A binder to this site on glutamyl-tRNA amidotransferase has to accommodate two kinds of chemistry at once. The target's helices display alanines and leucines, which favor burial, among arginines, lysines and glutamates, which are costly to remove from water without a polar partner. A helical minibinder was varied against this surface, each variant being built on and compared with the best design so far, termed the parent. All structures and binding effects described here were computed rather than measured.

Target sequence: MNLTEQINIDIKNAMLAKDAAKLAALRAVKAELLLEASKGGNAEITEEVGQKLVMKLVKQRKDALEIYLTQKRQDLADVEQFQIDVLNTYLPKQMDEAEIRVAVKEIIVQTGASSPSDMGKVMGVATAKLAGKADGKIISAIVKEELAK

Starting binder sequence: MEEELERLFETFRADFRRYLPELRRRVRARGLGPEEARERVEAGATAYYRAQLTAALEAFYDEHLPTEDLDRIYYRAGQLRHELDAEVARLIAQ

Backbone model:
Amino acid sequence: MNLTEQINIDIKNAMLAKDAAKLAALRAVKAELLLEASKGGNAEITEEVGQKLVMKLVKQRKDALEIYLTQKRQDLADVEQFQIDVLNTYLPKQMDEAEIRVAVKEIIVQTGASSPSDMGKVMGVATAKLAGKADGKIISAIVKEELAK
Amino acid sequence: MEEELERLFETFRADFRRYLPELRRRVRARGLGPEEARERVEAGATAYYRAQLTAALEAFYDEHLPTEDLDRIYYRAGQLRHELDAEVARLIAQ
Repeated sequence: MNLTEQINIDIKNAMLAKDAAKLAALRAVKAELLLEASKGGNAEITEEVGQKLVMKLVKQRKDALEIYLTQKRQDLADVEQFQIDVLNTYLPKQMDEAEIRVAVKEIIVQTGASSPSDMGKVMGVATAKLAGKADGKIISAIVKEELAK
Repeated sequence: MEEELERLFETFRADFRRYLPELRRRVRARGLGPEEARERVEAGATAYYRAQLTAALEAFYDEHLPTEDLDRIYYRAGQLRHELDAEVARLIAQ
């Protein structure tokens, strides 16, 4: 189910549940999706474009959250954090560097890799296992580091 | 409905135009570097209009409206947001 379809369903459910706080976040996504679709003559929104739109909305709320915390307005900060939490459910879980390194170390053991010349073997497995969860540049850097030990 | 939404947007623009210079003044008083000052003005302006627009539009969202009418409201609100973002960008560039 694509992002637009999921957002439409979630808005209907939130309206029925009268969940105003959730609706505020969902409606923001819907607005961006409609605007983006109109640029391409109602072209279908790709997963990559949809993720970028949601990430932009998350960044805006993180910036607002920082402002409200600085102002000692915890009530407003809590609203922003809730919306960030809602929006994050539409993004794939991203591994941080520590998580990627753990996974790479496991792959190195599994493949029997022991030197930089084994990088291709390790990268083949790592790319397959971590696809969509980690940046390929970060994976490559970590594999290189671990194999050079 | 379109006429009511247009009046809401005009009121919202007027309120935003009064708010934006005050935000810029407060940020400038902090002595930040130009890049950080721009980011703070943009973030503050965005946080302000998001809160105000959400509150103002609440009366227009009716669960019994046809999907087409709800989508029109979402689309128009998004257009206003992008219009205001552009206005902030122009102000910051000065």

Probably, Ala47Gly/Glu58Trp/Glu63Thr/Arg81Tyr left the binder holding the target far less tightly. No reliable model of the complex emerged. In the parent, Ala47 on helix 2 had rested against target Ala64, while Glu58 and Glu63 only grazed the target and Arg81 made no lasting contact. Glycine may have weakened both packing and helix, but no single mutation could be blamed.

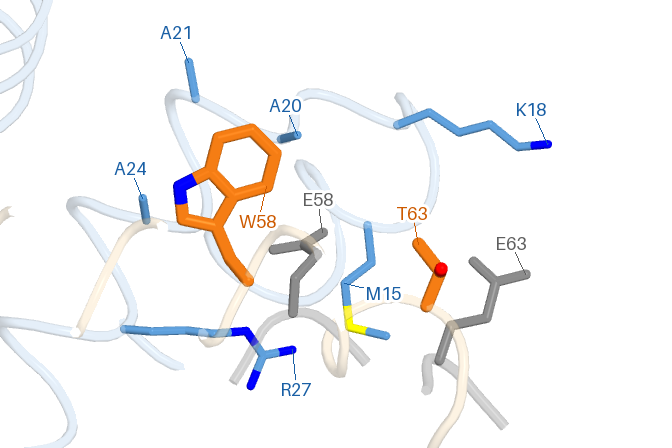
Glu58Trp and Glu63Thr, with old side chains in gray and new ones in orange, are shown near target Met15, Lys18, Ala24 and Arg27 in blue. These views use one predicted model apiece and draw its polar contacts as dashes; some don't hold up in repeat predictions, and the text doesn't count them.

The Phe16Tyr/Arg81Gln variant was predicted to bind better and became the parent. Neither position 16 on helix 1 nor position 81 on helix 3 engaged the target consistently, before or after, so the contacts did not explain the gain.

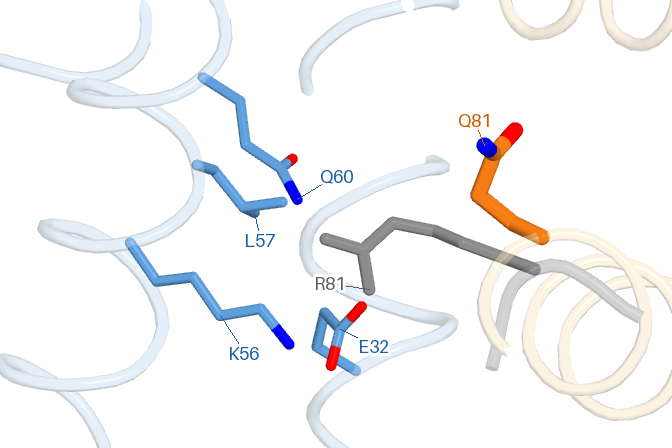
Arg81Gln is shown with target Glu32, Lys56, Leu57 and Gln60.

When Leu53Tyr/Leu70Ala/Gly78Ala/Asp85Glu was introduced, the modelled complex was tighter, and all four mutations were kept. On helix 3, the methyl group of Ala78 packed against target Ala31 and Leu35, which glycine had scarcely reached. Glu85, one methylene longer than aspartate, formed a salt bridge with target Lys56 and a hydrogen bond to Gln60. Binder Ala47 also gained contacts with target Ile67 and Tyr68, whereas positions 53 and 70 stayed off the interface. Both lengthened contact residues plausibly helped, although this variant did not separate their effects.

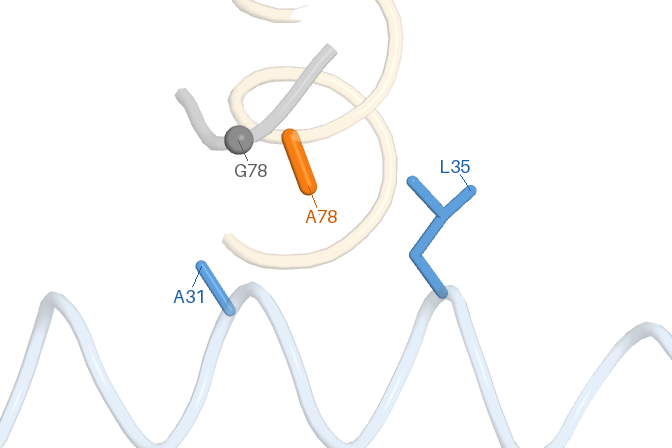
Gly78Ala is shown beside target Ala31 and Leu35.

The reversion Gln81Arg probably left binding about as tight, and it was not retained. Neither residue touched the target steadily, and binder Glu85 lost its two polar contacts without evident cost. The result hinted that the earlier gain had owed more to Tyr16 than to Gln81.

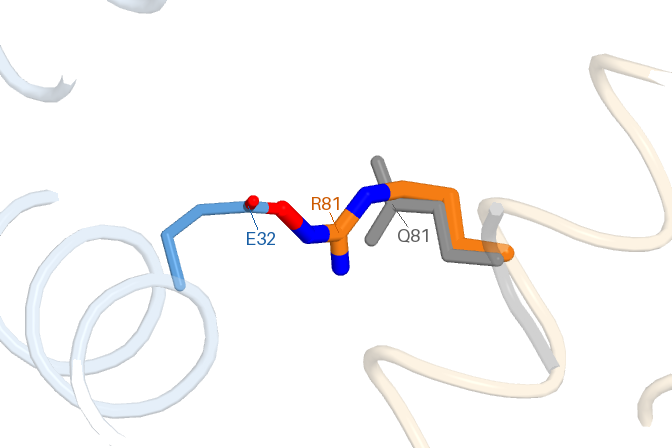
Gln81Arg is shown with target Glu32.

The Ala47Ile/Tyr61Phe/Tyr74Leu/Tyr75Pro variant was computed to bind far worse. Binder Tyr74 had spanned target Arg27, Lys30, Ala31 and Leu34 and hydrogen-bonded to Arg27, but leucine reached only Lys30 and Ala31. Pro75 lost the contact with target Ser38 and, lacking an amide hydrogen, may have disturbed helix 3. Phe61 still lay against target Arg27. The bulkier Ile47 shifted toward target Gln71, and binder Thr46 and Arg50 lost their former packing, suggesting that helix 2 had slipped.

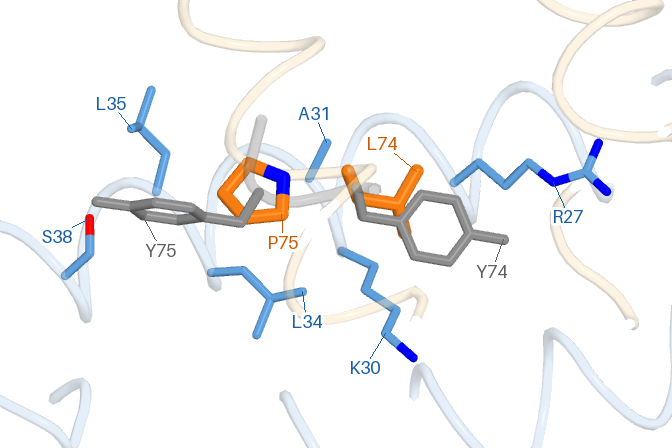
Tyr74Leu and Tyr75Pro are shown with target Arg27, Lys30, Ala31, Leu34, Leu35 and Ser38.

With Gln52His introduced, the predicted complex was tighter, and this variant became the parent. Neither side chain at this helix 2 position held a contact with the target, so the benefit was presumably indirect.

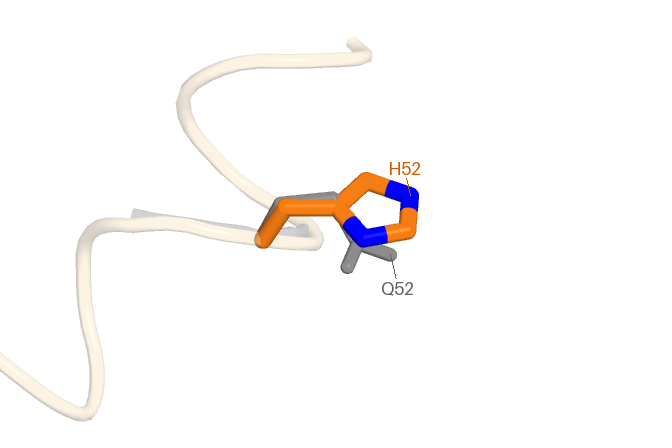
Gln52His is shown with no target residue near enough to draw.

Probably, Arg30Gln left the binder attached less tightly. This helix 1 position lay outside the interface, yet binder Glu58 and Asp62 lost their salt bridges to target Arg27, and Glu58 its packing on Ala24. New packing between binder Asp71 and target Lys30 apparently did not compensate. How the mutation acted at a distance was unclear.

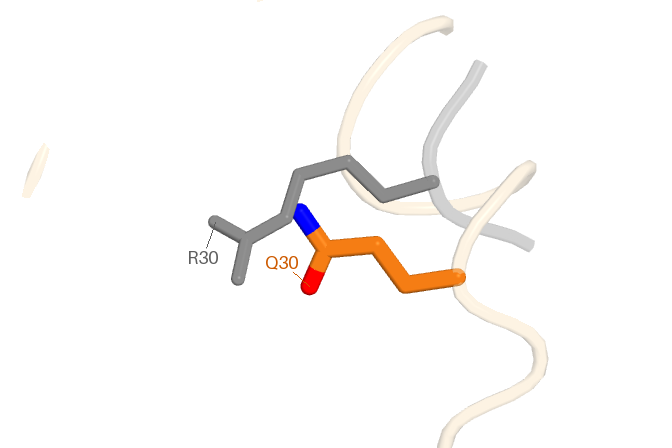
Arg30Gln is shown, with the target too distant to appear.

The Tyr61Arg/Pro66Met/Tyr74Trp/His82Arg variant was predicted to bind much worse. Trp74 lay on target Ala24 and Arg27, abandoning Lys30, Ala31 and Leu34. Arg61 gave up the tyrosine's packing on target Arg27, and the salt bridges from binder Glu58 and Asp62 disappeared. Arg82 paired with target Glu32 but approached the like charge of Lys56. Added contacts from binder Leu65 and Met66 seemed insufficient to offset a displaced ring and extra positive charge near basic residues.

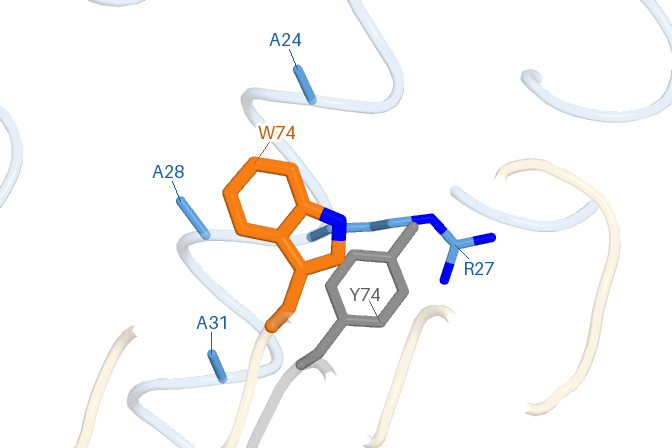
Tyr74Trp is shown with target Ala24, Arg27, Ala28 and Ala31, the parent superposed on the new pose.

When Glu58Ala/Tyr61Met was introduced, the computed complex was far weaker. Alanine removed the salt bridge to target Arg27 and the packing on Ala24, while methionine only brushed the arginine that Tyr61 had lain against. Together, these losses suggested that Arg27 was best met by both a countercharge and a flat aromatic face.

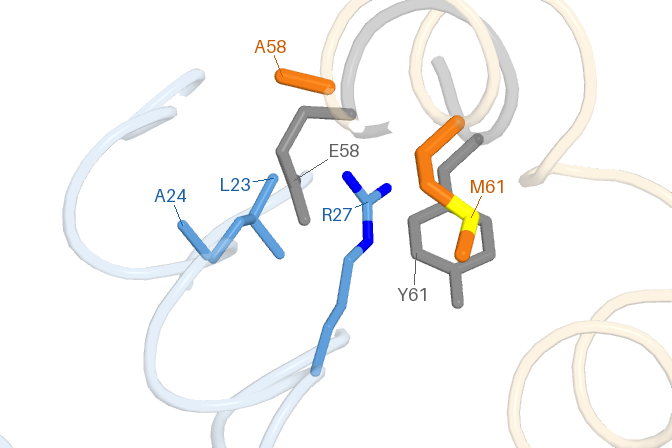
Glu58Ala and Tyr61Met are shown with target Leu23, Ala24 and Arg27.

Ala55Pro/Gln81Arg probably left affinity about where it was, and the parent stood. Position 55 had no regular partner on the target, and Arg81 merely skimmed target Gln60. Proline usually strains a helix, but no net penalty appeared here.

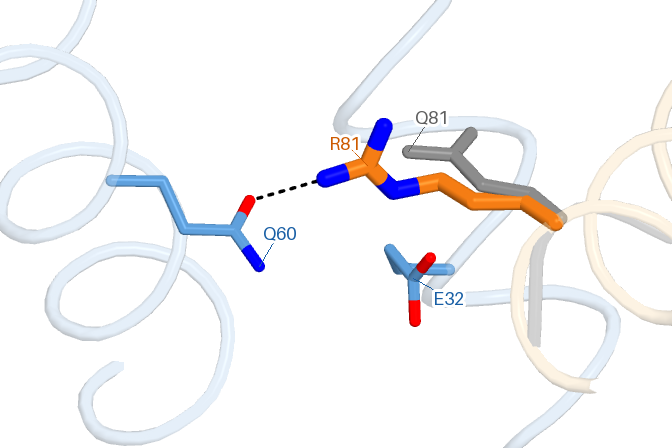
Gln81Arg is shown near target Glu32 and Gln60.

The Ala89Glu variant was modelled as binding worse. Neither residue at this helix 3 position engaged the target, but the interface changed as it had with Arg30Gln, binder Glu58 and Asp62 again releasing target Arg27. The recurrence supported a role for those salt bridges without explaining their sensitivity to remote mutations.

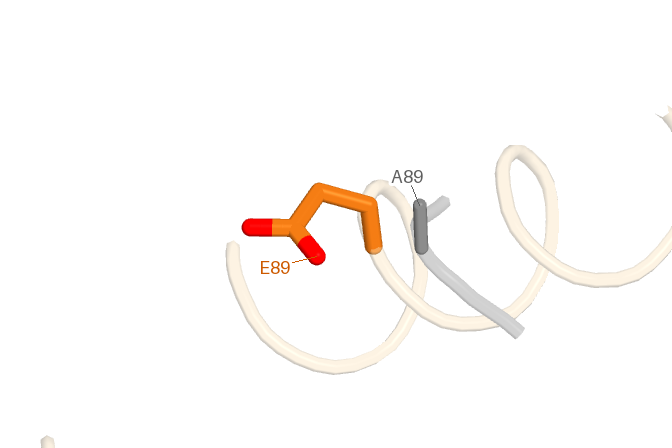
Ala89Glu is shown with the parent superposed on the new pose and no target residue within range.

When Glu22Arg/Gln81Arg was introduced, the predicted affinity was essentially no different, and neither mutation was kept. The charge reversal on helix 1 lay outside the interface, and Arg81 again made only glancing contact with target Gln60.

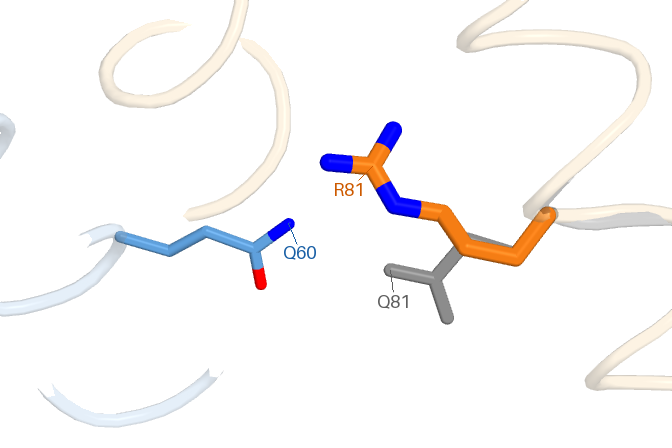
Gln81Arg is shown beside target Gln60.

Probably, Glu85Asp left the binder gripping the target less tightly. The shorter side chain kept its charge but lost the salt bridge to target Lys56 and the hydrogen bond to Gln60, and binder Pro66 also parted from target Met15. This reversion isolated one of the four mutations adopted together and implied that the carboxylate's reach mattered, although those bonds had been lost harmlessly with Gln81Arg.

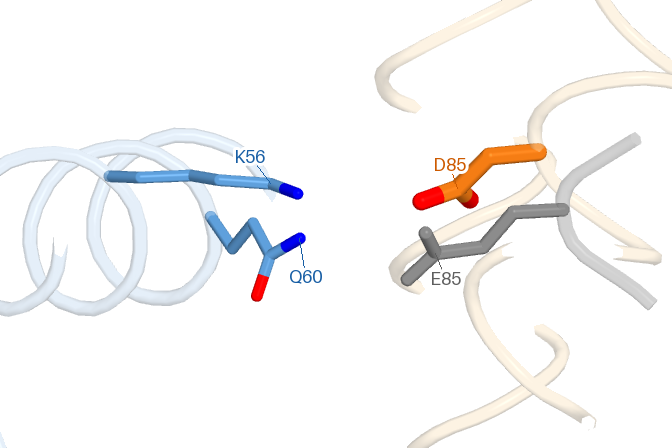
Glu85Asp is shown with target Lys56 and Gln60.

The Thr46Val/Glu58Asp/Tyr61Phe/Asp62Asn variant was expected to bind far worse. Val46 and Phe61 preserved their packing, but Asp58 hardly reached target Arg27, and neutral Asn62 offered it a hydrogen bond in place of a salt bridge. Weakened charge pairing was a plausible cause, although binder Tyr74 also lost its packing on target Ala31, and binder Glu85 its bond to Gln60.

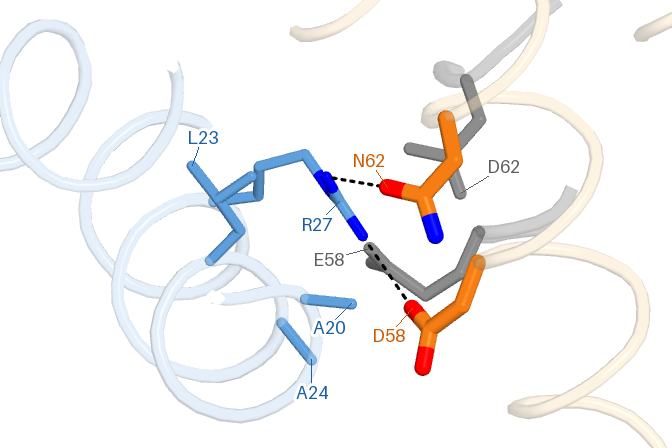
Glu58Asp and Asp62Asn are shown with target Ala20, Leu23, Ala24 and Arg27.

On introduction of Ala47Lys/Arg50Gln, the modelled complex was much weaker. Ala47 had fitted against target Ala64, Ile67 and Tyr68, whereas lysine lay on Gln71, near the positive charge of Arg73. Binder Arg50, despite its proximity to target Arg61, had formed a salt bridge with Glu80 and a hydrogen bond to Gln83. Glutamine made neither and leaned on target Tyr68 instead. Either mutation could have unseated this part of helix 2, where Ala43, Thr46 and Ala51 also lost contacts.

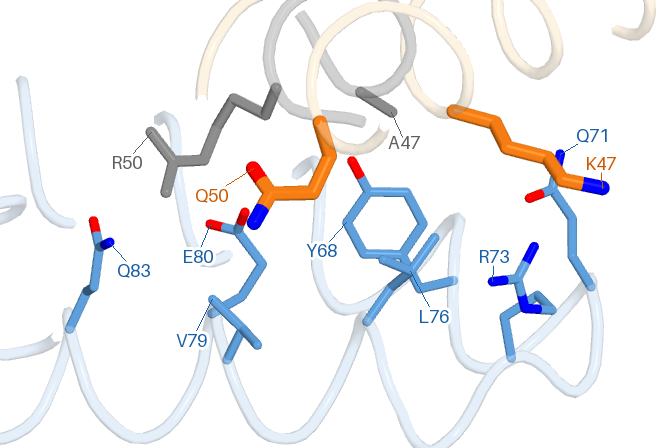
Ala47Lys and Arg50Gln are shown with target Tyr68, Gln71, Arg73, Glu80 and Gln83.

Ala51Leu/Asp71Thr/Tyr74Arg/Tyr75Thr probably left binding far weaker, and the binder could not be placed with confidence. The mutations removed both tyrosine rings from around target Leu34, eliminated the carboxylate paired with Lys30, and enlarged an alanine that had sat against Tyr68. Arg74 might also have been repelled by target Arg27 and Lys30.

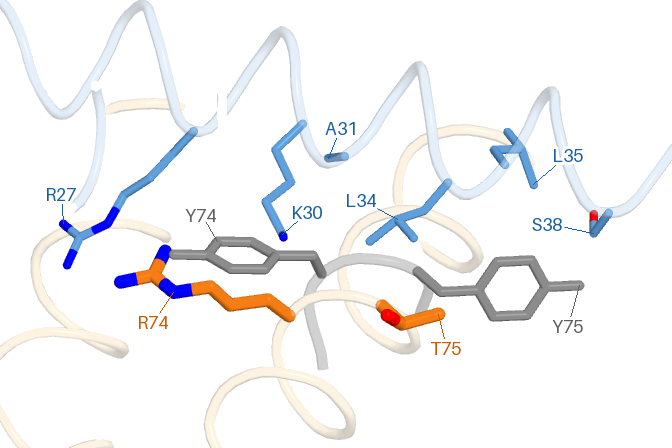
Tyr74Arg and Tyr75Thr are superposed on the parent's pose beside target Arg27, Lys30, Leu34, Leu35 and Ser38.

The Thr46Ser/Tyr74Leu variant was predicted to bind far worse. Leu74 still touched target Arg27 and Lys30 but lost the hydrogen bond and the packing on Ala31 and Leu34. Ser46 scarcely met target Gln60, and binder Glu85 lost its polar contacts. Leucine seemed too short to replace the ring, although position 74 was never mutated alone.

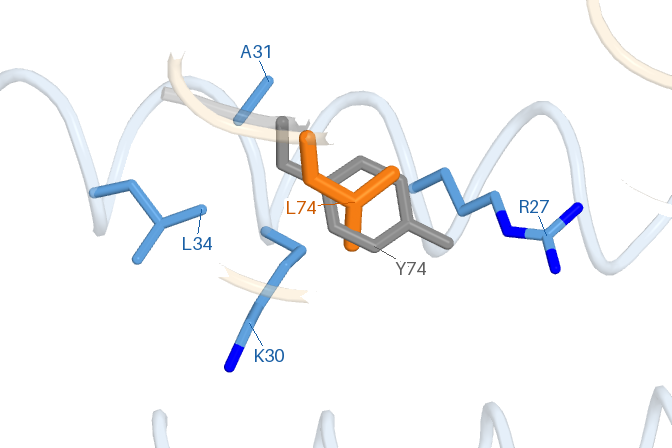
Tyr74Leu is shown with target Arg27, Lys30, Ala31 and Leu34.

The best design was therefore the Gln52His variant, which carried Phe16Tyr/Gln52His/Leu53Tyr/Leu70Ala/Gly78Ala/Arg81Gln/Asp85Glu in all. It was predicted to bind far better than the starting design, through a confidently modelled interface.

Final binder sequence: MEEELERLFETFRADYRRYLPELRRRVRARGLGPEEARERVEAGATAYYRAHYTAALEAFYDEHLPTEDADRIYYRAAQLQHELEAEVARLIAQ

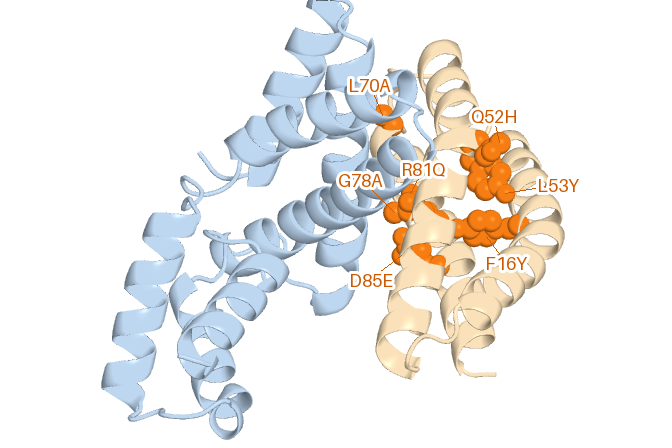
The final complex is shown with the target in pale blue, the binder in pale orange and the side chains that differ from the start as orange spheres.

Overall, the predictions favored a binder that surrounded target Arg27 with the carboxylates of Glu58 and Asp62 and the rings of Tyr61 and Tyr74. On helix 3, they favored tyrosines at 74 and 75 and alanine at 78 to cover target Ala31, Leu34 and Leu35. Around that patch, binder Asp71 met target Lys30, His82 met Glu32, and glutamate at 85 reached Lys56 and Gln60. On helix 2, the preferred design kept small residues at 47 and 51 against target Tyr68, threonine at 46 against Gln60, and arginine at 50 opposite Glu80. Since many mutations were tested only in combination, most of these assignments remained inferences. The calculations argued against shortening or neutralizing the interface acids, replacing the helix 3 tyrosines, enlarging the alanines at 47 and 51, and placing positive charge beside the target's basic residues. They also cautioned against treating positions outside the interface as free, because single mutations there moved predicted binding in both directions.